# Reshaping a nanobody against a Sphingobium PilZ domain

The surface this nanobody covers is a patch of beta strands and neighbouring loops, with part of the target's N-terminal stretch alongside. It mixes hydrophobic side chains with charged ones, many of them arginines. The target is a PilZ domain-containing protein from Sphingobium, and the binder is a 119-residue VHH.

Target sequence: MTQEAPRIAPDMPRQRRETARDLVDFPTSIERGDTRLDVRLIDVSARGFHARCSDARFVRGEAVSVWLPQCGLVQARVMWGLRGCFGAQFMVPIDARTYPDILATLRGPAPANKAQGALPD

Starting binder: QVQLQESGGGLVQAGGSLRLSCAASGITFDNYFWAWYRQTPGKQRERIAIIYLGNYTEYVDSVKGRFTISRDDAKNTMYLQMNSLIPEDTAVYYCNLIIFGDDWAEQFWGRGTQVTVSS

Predicted complex (target, then binder):
């Protein structure tokens, strides 16, 4: 039965992931409009990230930029938000050849929080 | 599908300890975190502890140093060790499981377990 009713998303099993996820604990910042917010990355892949946040609420569809070491501000779209955490996808997936270097930096010595704080850039 | 079963609640004297457990069945995804909430009558449910992947934890100030959240992923179980209990800790304690993927997340709740701390 090919009733092309748009019920694909709600009826699909959620067993599958598109990308493997690498655990991190990396303090960084998010820009949303003119606002900069402190967050911590909890996992990352070439396609996106999840972060915990204490004071902000994010809703699906919002455009944000996340600061990543070596990359600077990287554009992403919020895919889901719950109290204290959210998930986002990069607008452009990280190149598979460069992703391991970025991951190693995220897992290496953590940058000082002051390097992420209210610095303009 | 996902079912949560809480245990370990009960009556305890002030200064005592309890260990709460929450066991999950039916988890079919690898990415999830856990939280403990509590609720007293007439108040909103309060998240008191959360444990993320990689065992990173956060606590509200009122329980920090006295309560310890932990997880055993091989058993799909979360724990809350509650020490130095005071009457203000009296509440129904709820297990919360958050399962997520790249573009979705879903919450599950236990039915709650009563903790009563007598003076």
């Amino acid at each position: 039965m090919t009733q092309e009713a748009p019920r694909i998303a709600p009826d699909m099993p959620r067993q599958r992931r598109e990308t493997a996820r690498d655990l991190v604990d990396f303090p960084t910042s998010i820009e949303r409009g003119d606002t900069r917010l402190d967050v911590r990355l909890i996992d990352v892949s070439a396609r996106g990230f999840h972060a915990r946040c204490s004071d902000a609420r994010f809703v699906r569809g919002e455009a944000v930029s996340v600061w990543l070491p070596q990359c600077g501000l990287v554009q992403a779209r919020v895919m889901w938000g719950l109290r204290g955490c959210f998930g986002a996808q990069f607008m452009v997936p990280i190149d598979a050849r460069t992703y391991p270097d970025i991951l190693a930096t995220l897992r290496g010595p953590a940058p000082a929080n002051k390097a992420q704080g209210a610095l303009p850039d | 599908q996902v079912q949560l079963q809480e245990s370990g609640g009960g009556l305890v004297q002030a200064g005592g300890s309890l260990r709460l457990s929450c066991a999950a069945s039916g988890i079919t995804f690898d990415n999830y975190f856990w939280a403990w909430y509590r609720q007293t009558p007439g108040k909103q449910r309060e998240r008191i502890a959360i444990i993320y992947l990689g065992n990173y934890t956060e606590y509200v100030d009122s329980v920090k140093g006295r309560f310890t959240i932990s997880r055993d992923d091989a058993k799909n179980t979360m724990y809350l060790q509650m020490n130095s209990l005071i009457p203000e800790d009296t509440a129904v304690y709820y297990c919360n499981l958050i399962i997520f993927g790249d573009d979705w997340a879903e919450q599950f709740w236990g039915r709650g377990t009563q903790v009563t701390v007598s003076s």

Every structure and binding outcome here comes from computation, not measurement. Residues are numbered sequentially along each chain, without an antibody numbering scheme. Each trial makes substitutions in the baseline, the best design so far, and is compared with it.

## 1. Tyr56 to His and Gly101 to Val

Could these substitutions give the binder a tighter hold? In CDR2, Tyr56 rests against target Asp25. In CDR3, the backbone of Gly101 hydrogen-bonds to target His50 and Trp80.

No, the predicted hold is far looser, and the baseline stays. The variant has no reliable pose. A branched valine may crowd the close approach that glycine allows, but the histidine could also be responsible.

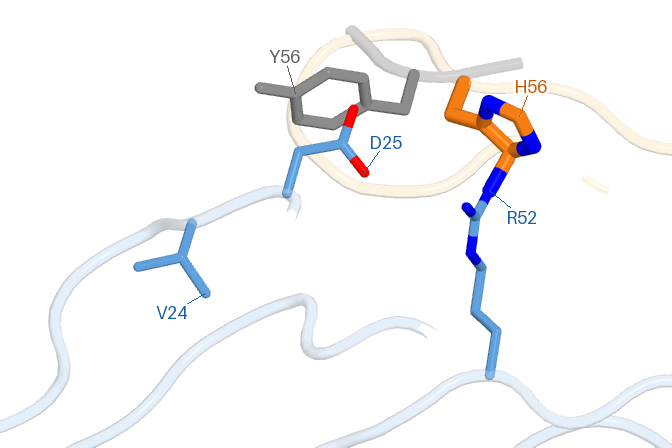
Binder Tyr56 to His near target Val24, Asp25 and Arg52, with the old side chain gray, the new one orange and target residues blue. Dashes in these pictures mark polar contacts in a single prediction; some don't hold up in repeat predictions, and the text doesn't count them.

## 2. Tyr52 to Lys and Tyr56 to Ile

Does replacing both CDR2 tyrosines weaken the interaction? Tyr52 lies against target Arg52, and Tyr56 against target Asp25.

Yes, the modelled interaction weakens, so neither substitution is kept. The binder cannot be placed with confidence. An aromatic ring is a good partner for arginine, whereas lysine brings a like charge, though that effect cannot be separated from the change at 56.

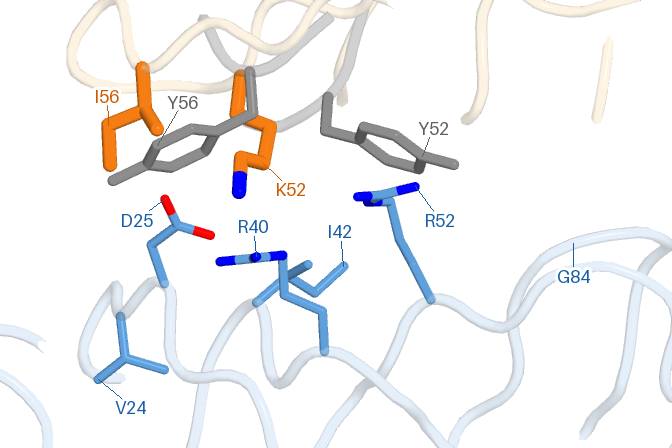
Binder Tyr52 to Lys and Tyr56 to Ile, with target Asp25, Ile42 and Arg52.

## 3. Glu58 to Ser and Asp102 to Ser

Is binding impaired by swapping these acids for serines? Glu58 in CDR2 forms a salt bridge with target Arg52. Asp102 in CDR3 forms one with target Arg21 and hydrogen-bonds to Thr19, but sits near the like-charged Glu18.

Yes, predicted binding is impaired, and the pair is dropped. The pose becomes uncertain. Giving up both acids beside target arginines may cost too much, although either substitution could dominate.

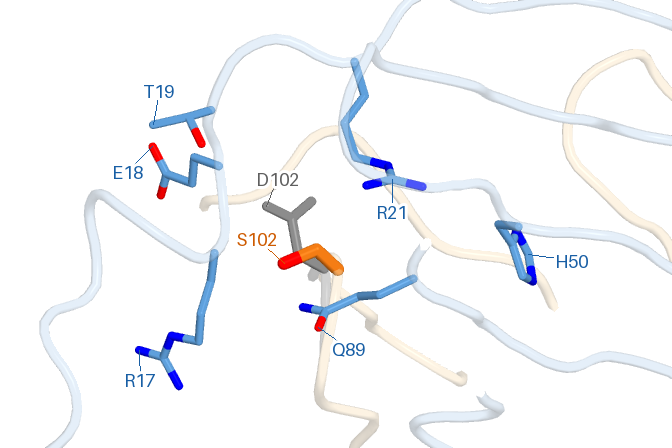
Binder Asp102 to Ser, with target Glu18, Thr19 and Arg21.

## 4. Leu53 to Thr

Is this CDR2 substitution likely to hurt the interaction? Leu53 makes a hydrophobic contact with target Leu23.

No, the computed interaction stays about the same, and the baseline keeps its leucine. The pose shifts, and the smaller threonine finds no consistent partner. The leucine pairing apparently contributes little, or the shift compensates.

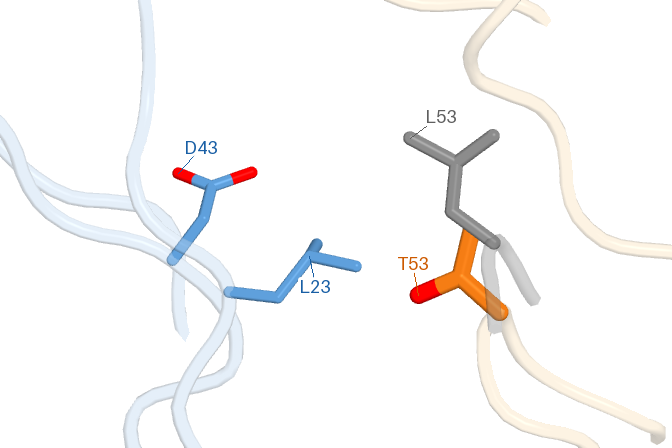
Binder Leu53 to Thr, with target Leu23 and Asp43.

## 5. Phe29 to Ser

Is complex formation favoured or disfavoured by a small polar residue here? Phe29, in CDR1, leans on Arg14 in the target's short helical stretch.

Neither, according to the prediction, so the baseline is unchanged. The binder repositions, and Ser29 makes no lasting contact. The ring seems dispensable in this design.

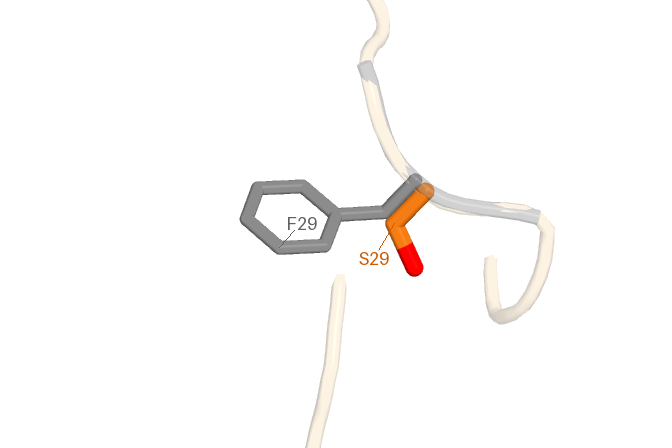
Binder Phe29 to Ser, with the old binder laid onto the new pose and no target residue close enough to draw.

## 6. Ala105 to Leu

Does a larger side chain at this CDR3 position impair binding? Ala105 touches Trp80 on a target strand.

No, it improves predicted binding and becomes the baseline. Leu105 reaches both Trp80 and Leu82 of the target. The pose shifts, and binder Phe33 gains packing against target His50, Trp80 and Leu82. Binder Gly101 loses its hydrogen bond to His50, and Asp102 its bond to Thr19. Fuller coverage of the hydrophobic patch probably outweighs those losses.

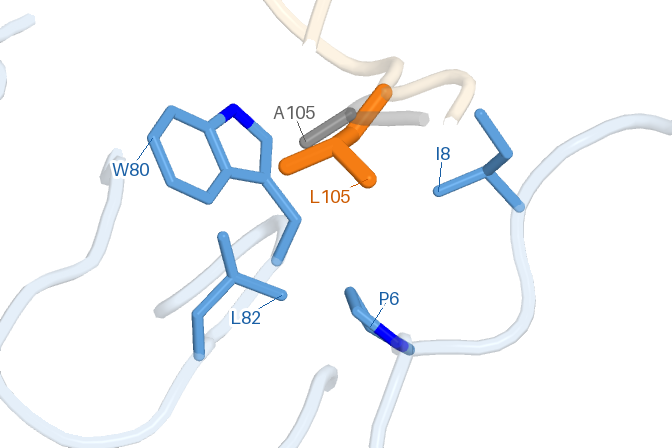
Binder Ala105 to Leu, with target Pro6, Ile8, Trp80 and Leu82.

## 7. Asp103 to Tyr

Could an aromatic ring here tighten the hold? Asp103, in CDR3, rests on target Met79 and hydrogen-bonds through its backbone to target Arg60.

No, the expected hold is similar, and aspartate stays. Tyrosine keeps both contacts, while binder Asn31 picks up target Arg21. A bond made through the backbone need not depend on the side chain, which may explain the tolerance.

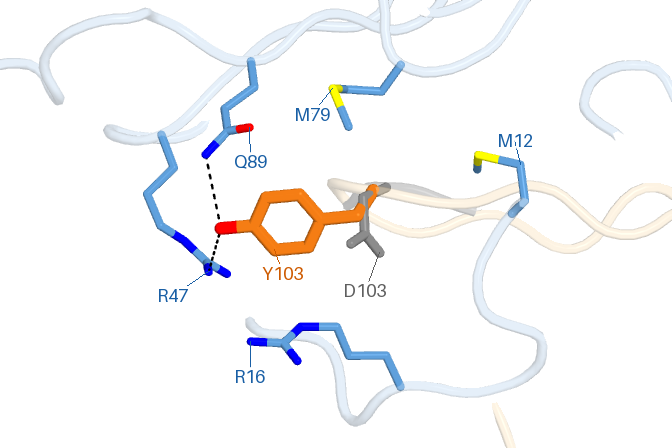
Binder Asp103 to Tyr, with target Arg16, Arg47, Met79 and Gln89.

## 8. Phe29 to Glu and Ile98 to Phe

Do these substitutions weaken the interaction? Phe29 now lies against target Arg16, and Ile98 in CDR3 against target Leu82.

No, the modelled interaction is essentially unaffected, and the baseline stands. Glu29 only grazes target Arg14, and Phe98 still meets Leu82. Binder Asn31 and Asp102 gain packing on target Arg21 and Arg47 respectively, while the binder's own Arg47 loses packing on target Arg83. Position 98 may accept either hydrophobic shape, though opposing effects could be cancelling.

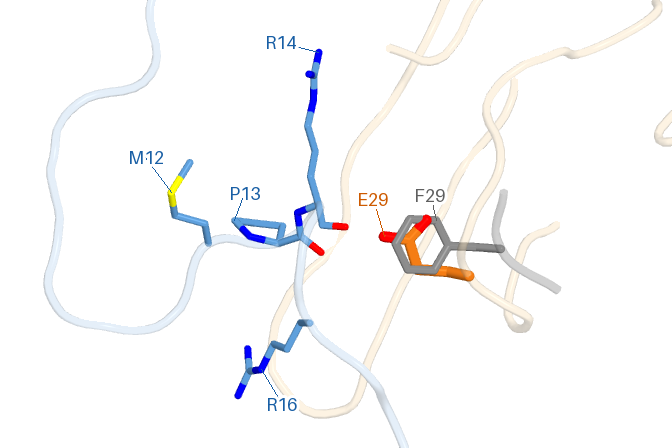
Binder Phe29 to Glu, with target Met12, Pro13, Arg14 and Arg16.

## 9. Glu58 to Gln

Is binding impaired by neutralising this side chain? Glu58 still forms its salt bridge with target Arg52.

No, predicted binding is preserved, though the substitution is not adopted. Gln58 merely brushes target Gly84 and Pro120. Meanwhile, binder Asn31 gains a hydrogen bond to target Glu18, and Asp102 bonds to target Thr19. The salt bridge looks expendable, perhaps because these bonds offset it.

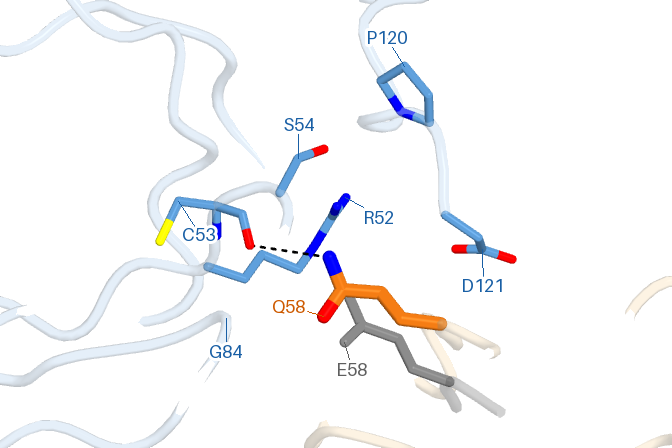
Binder Glu58 to Gln, with target Arg52, Gly84 and Pro120.

## 10. Tyr56 to Arg and Gly101 to Tyr

Is this pair likely to hurt the interaction? Tyr56 now sits against target Asp25, Ile42 and Arg52, while Gly101 is only lightly in touch with target Arg21 and Trp80.

Yes, it is predicted to hurt badly, and the baseline remains. No dependable pose emerges. Arg56 might be repelled by target Arg52, or a ring at 101 might not fit. As in trial 1, the two positions change together, so the cause is unresolved.

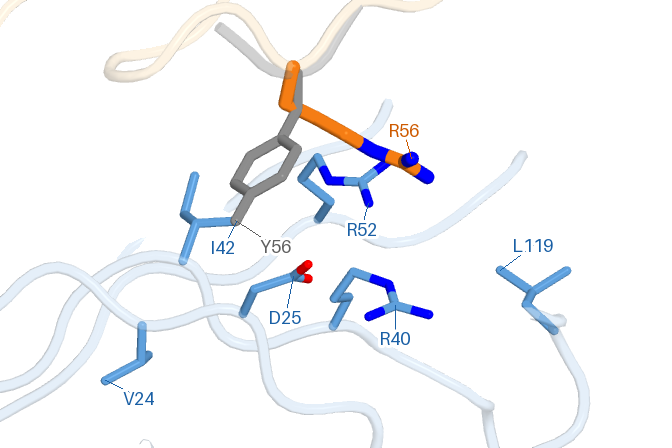
Binder Tyr56 to Arg near target Asp25, Arg40, Ile42 and Arg52, with the variant laid onto the earlier design's pose.

## 11. Tyr52 to Ser and Trp104 to Val

Is complex formation favoured or disfavoured by shrinking these aromatics? Tyr52 covers target Ile42, Arg52 and Cys85, and Trp104 in CDR3 lies against target Arg16.

It is strongly disfavoured in the prediction, and both rings stay. The variant has no convincing placement. Small side chains probably cannot replace so much packing surface, but which loss matters more is unknown.

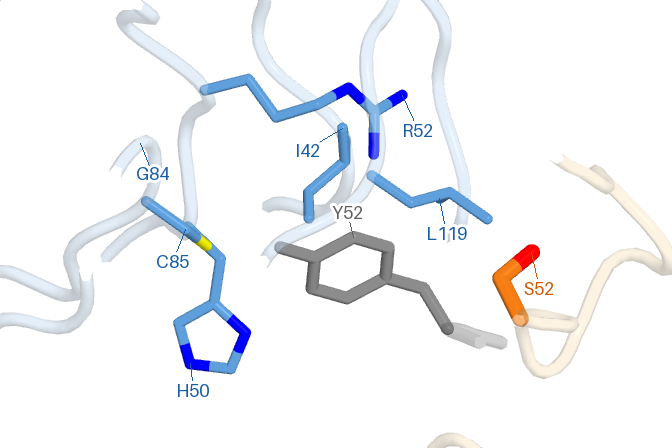
Binder Tyr52 to Ser, with target Ile42, His50, Arg52 and Cys85.

## 12. Tyr56 to Phe and Asp102 to Asn

Do these conservative substitutions impair binding? Tyr56 contacts target Asp25, Ile42 and Arg52. Asp102 forms salt bridges with target Arg21 and Arg47, close to the like-charged Glu18.

Yes, computed binding is severely impaired, and the pair is discarded. The pose is too uncertain to read contacts from. Shape changes little, which suggests that the lost hydroxyl, the lost charge or their combination matters in this setting.

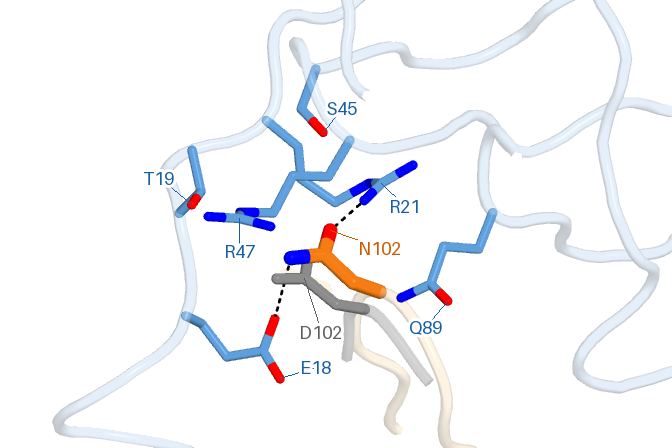
Binder Asp102 to Asn, with target Glu18, Thr19, Arg21 and Arg47.

## 13. Phe29 to Ser, with Leu105 present

Could serine tighten the hold in the current baseline? Here Phe29 rests on target Arg16, whereas in trial 5 it met Arg14.

Yes, the predicted hold is tighter, and Ser29 joins the baseline. Its hydroxyl hydrogen-bonds to target Glu18, although binder Arg47 loses packing on target Arg83. The pose adopted with Leu105 probably brings Glu18 within reach. That would explain why serine did not help earlier, and the glutamate of trial 8 would be a poor partner for another acid.

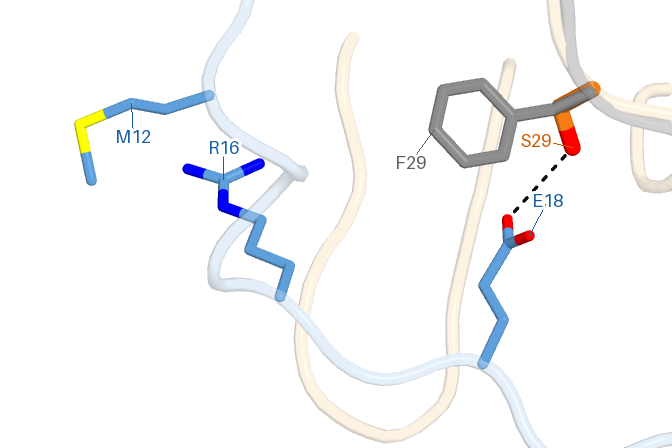
Binder Phe29 to Ser, with target Met12, Arg16 and Glu18.

## 14. Leu53 to Arg

Does putting a charge here weaken the interaction? Leu53 still sits against target Leu23.

No, the modelled interaction becomes much tighter, and Arg53 is carried forward. Arginine keeps the Leu23 contact and adds a salt bridge to target Asp43. Its long chain appears to stand in for leucine while delivering a charge to the acid, something the short, neutral threonine of trial 4 cannot do.

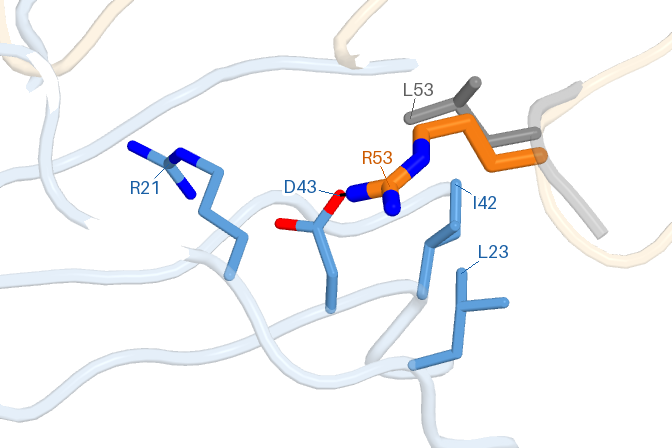
Binder Leu53 to Arg, with target Arg21, Leu23, Ile42 and Asp43.

## 15. Phe100 to Tyr and Asp102 to Asn

Is binding impaired by these CDR3 substitutions? Phe100 nestles against target Arg21, His50 and Trp80. Asp102 touches and hydrogen-bonds to target Thr19 and forms a salt bridge with Arg21.

Not at all: predicted binding is enhanced, and both enter the baseline. Tyr100 retains the packing and adds hydrogen bonds to target Asp43 and His50. Asn102 contacts target Arg47 and Gln89, with a backbone hydrogen bond to Glu18.

The pose shifts too. Binder Asn31 and Arg53 bond to the backbone of target Arg21, and Asp30 meets target Ala20. Binder Phe33 leaves target Trp80, and Trp104 leaves target Arg16. The new hydroxyl is a plausible contributor, but neither substitution is tested alone, and Asn102 fared very differently with Phe56 in trial 12.

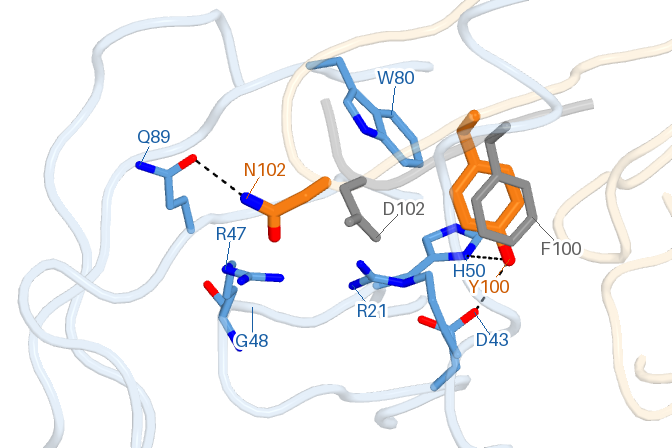
Binder Phe100 to Tyr and Asp102 to Asn, with target Arg21, Asp43, Arg47, His50, Trp80 and Gln89.

## 16. Gly54 to Tyr

Is adding a ring here likely to hurt the interaction? Gly54, in CDR2, only skims target Leu23.

Yes, it is expected to hurt, so glycine stays. Tyr54 reaches target Asp25, and binder Glu58 regains its salt bridge to target Arg52. However, binder Asp30 loses target Ala20, and Asn31 loses its bonds to the backbone of target Thr19 and Arg21. The added bulk may ease CDR1 away from that loop.

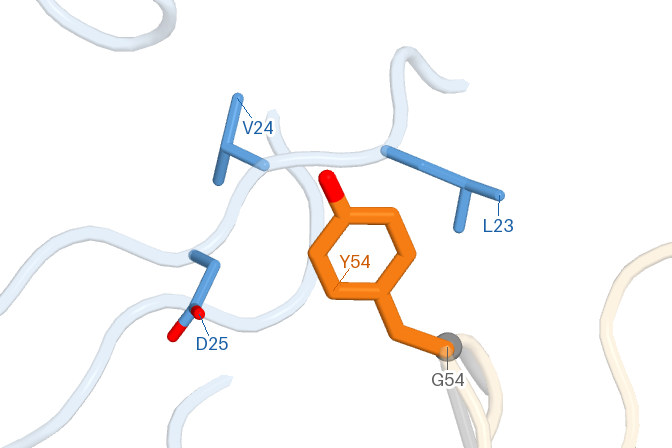
Binder Gly54 to Tyr, with target Leu23, Val24 and Asp25.

## 17. Asn31 to Ser

Is complex formation favoured or disfavoured by shortening this CDR1 residue? Asn31 lies against target Arg21 and hydrogen-bonds to the backbone of target Thr19 and Arg21.

Neither: the prediction hardly changes, and asparagine is retained. Ser31 makes only glancing contact with target Arg21 and Asp43. Binder Asp30 and Trp104 lose target Ala20 and Ile8 respectively, while Thr28 gains a hydrogen bond to target Gln15. That may compensate, and it suggests Asn31's lost bonds alone do not explain trial 16.

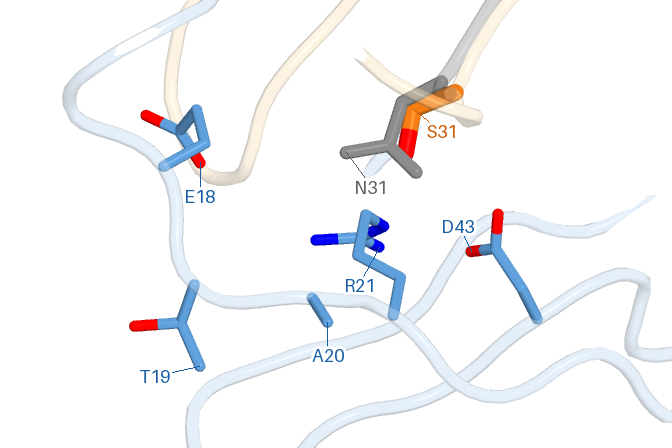
Binder Asn31 to Ser, with target Thr19, Ala20, Arg21 and Asp43.

## What this target wants from a binder

The best design overall comes from trial 15 and carries Phe29 to Ser, Leu53 to Arg, Phe100 to Tyr, Asp102 to Asn and Ala105 to Leu. It has a confidently modelled interface and is predicted to bind far better than the starting design.

Final binder: QVQLQESGGGLVQAGGSLRLSCAASGITSDNYFWAWYRQTPGKQRERIAIIYRGNYTEYVDSVKGRFTISRDDAKNTMYLQMNSLIPEDTAVYYCNLIIYGNDWLEQFWGRGTQVTVSS

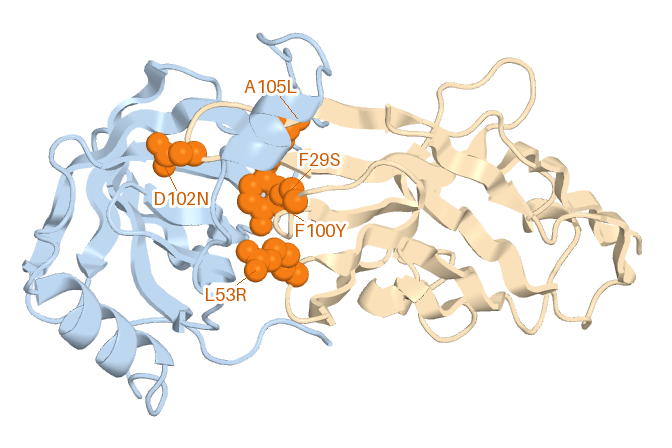
The final complex, with the target pale blue, the binder pale orange and the side chains that differ from the start as orange spheres.

The predictions favour hydrophobic coverage of target Trp80 and Leu82, supplied by binder Leu105 with Phe33, Ile98 and Tyr100. Beside that patch, they favour side chains that both pack and make polar bonds. Binder Arg53 spans target Leu23 and Asp43, and Tyr100, accepted together with Asn102, bonds to target Asp43 and His50. A small polar residue suits binder position 29 once Leu105 is present, although in the final pose Ser29 rests on target Gln15 instead of bonding to Glu18.

The predictions also favour keeping binder Tyr52 and Tyr56 against target Arg52, Gly101 with its backbone bond to target Trp80, and Trp104 against the target's N-terminal stretch. Every variant that alters them fares worse, though always as part of a pair. Binder positions 31, 58 and 103 tolerate the single substitutions tried there. What the predictions advise against is bulk at binder position 54, and giving up the CDR2 tyrosines, even in a swap that looks conservative.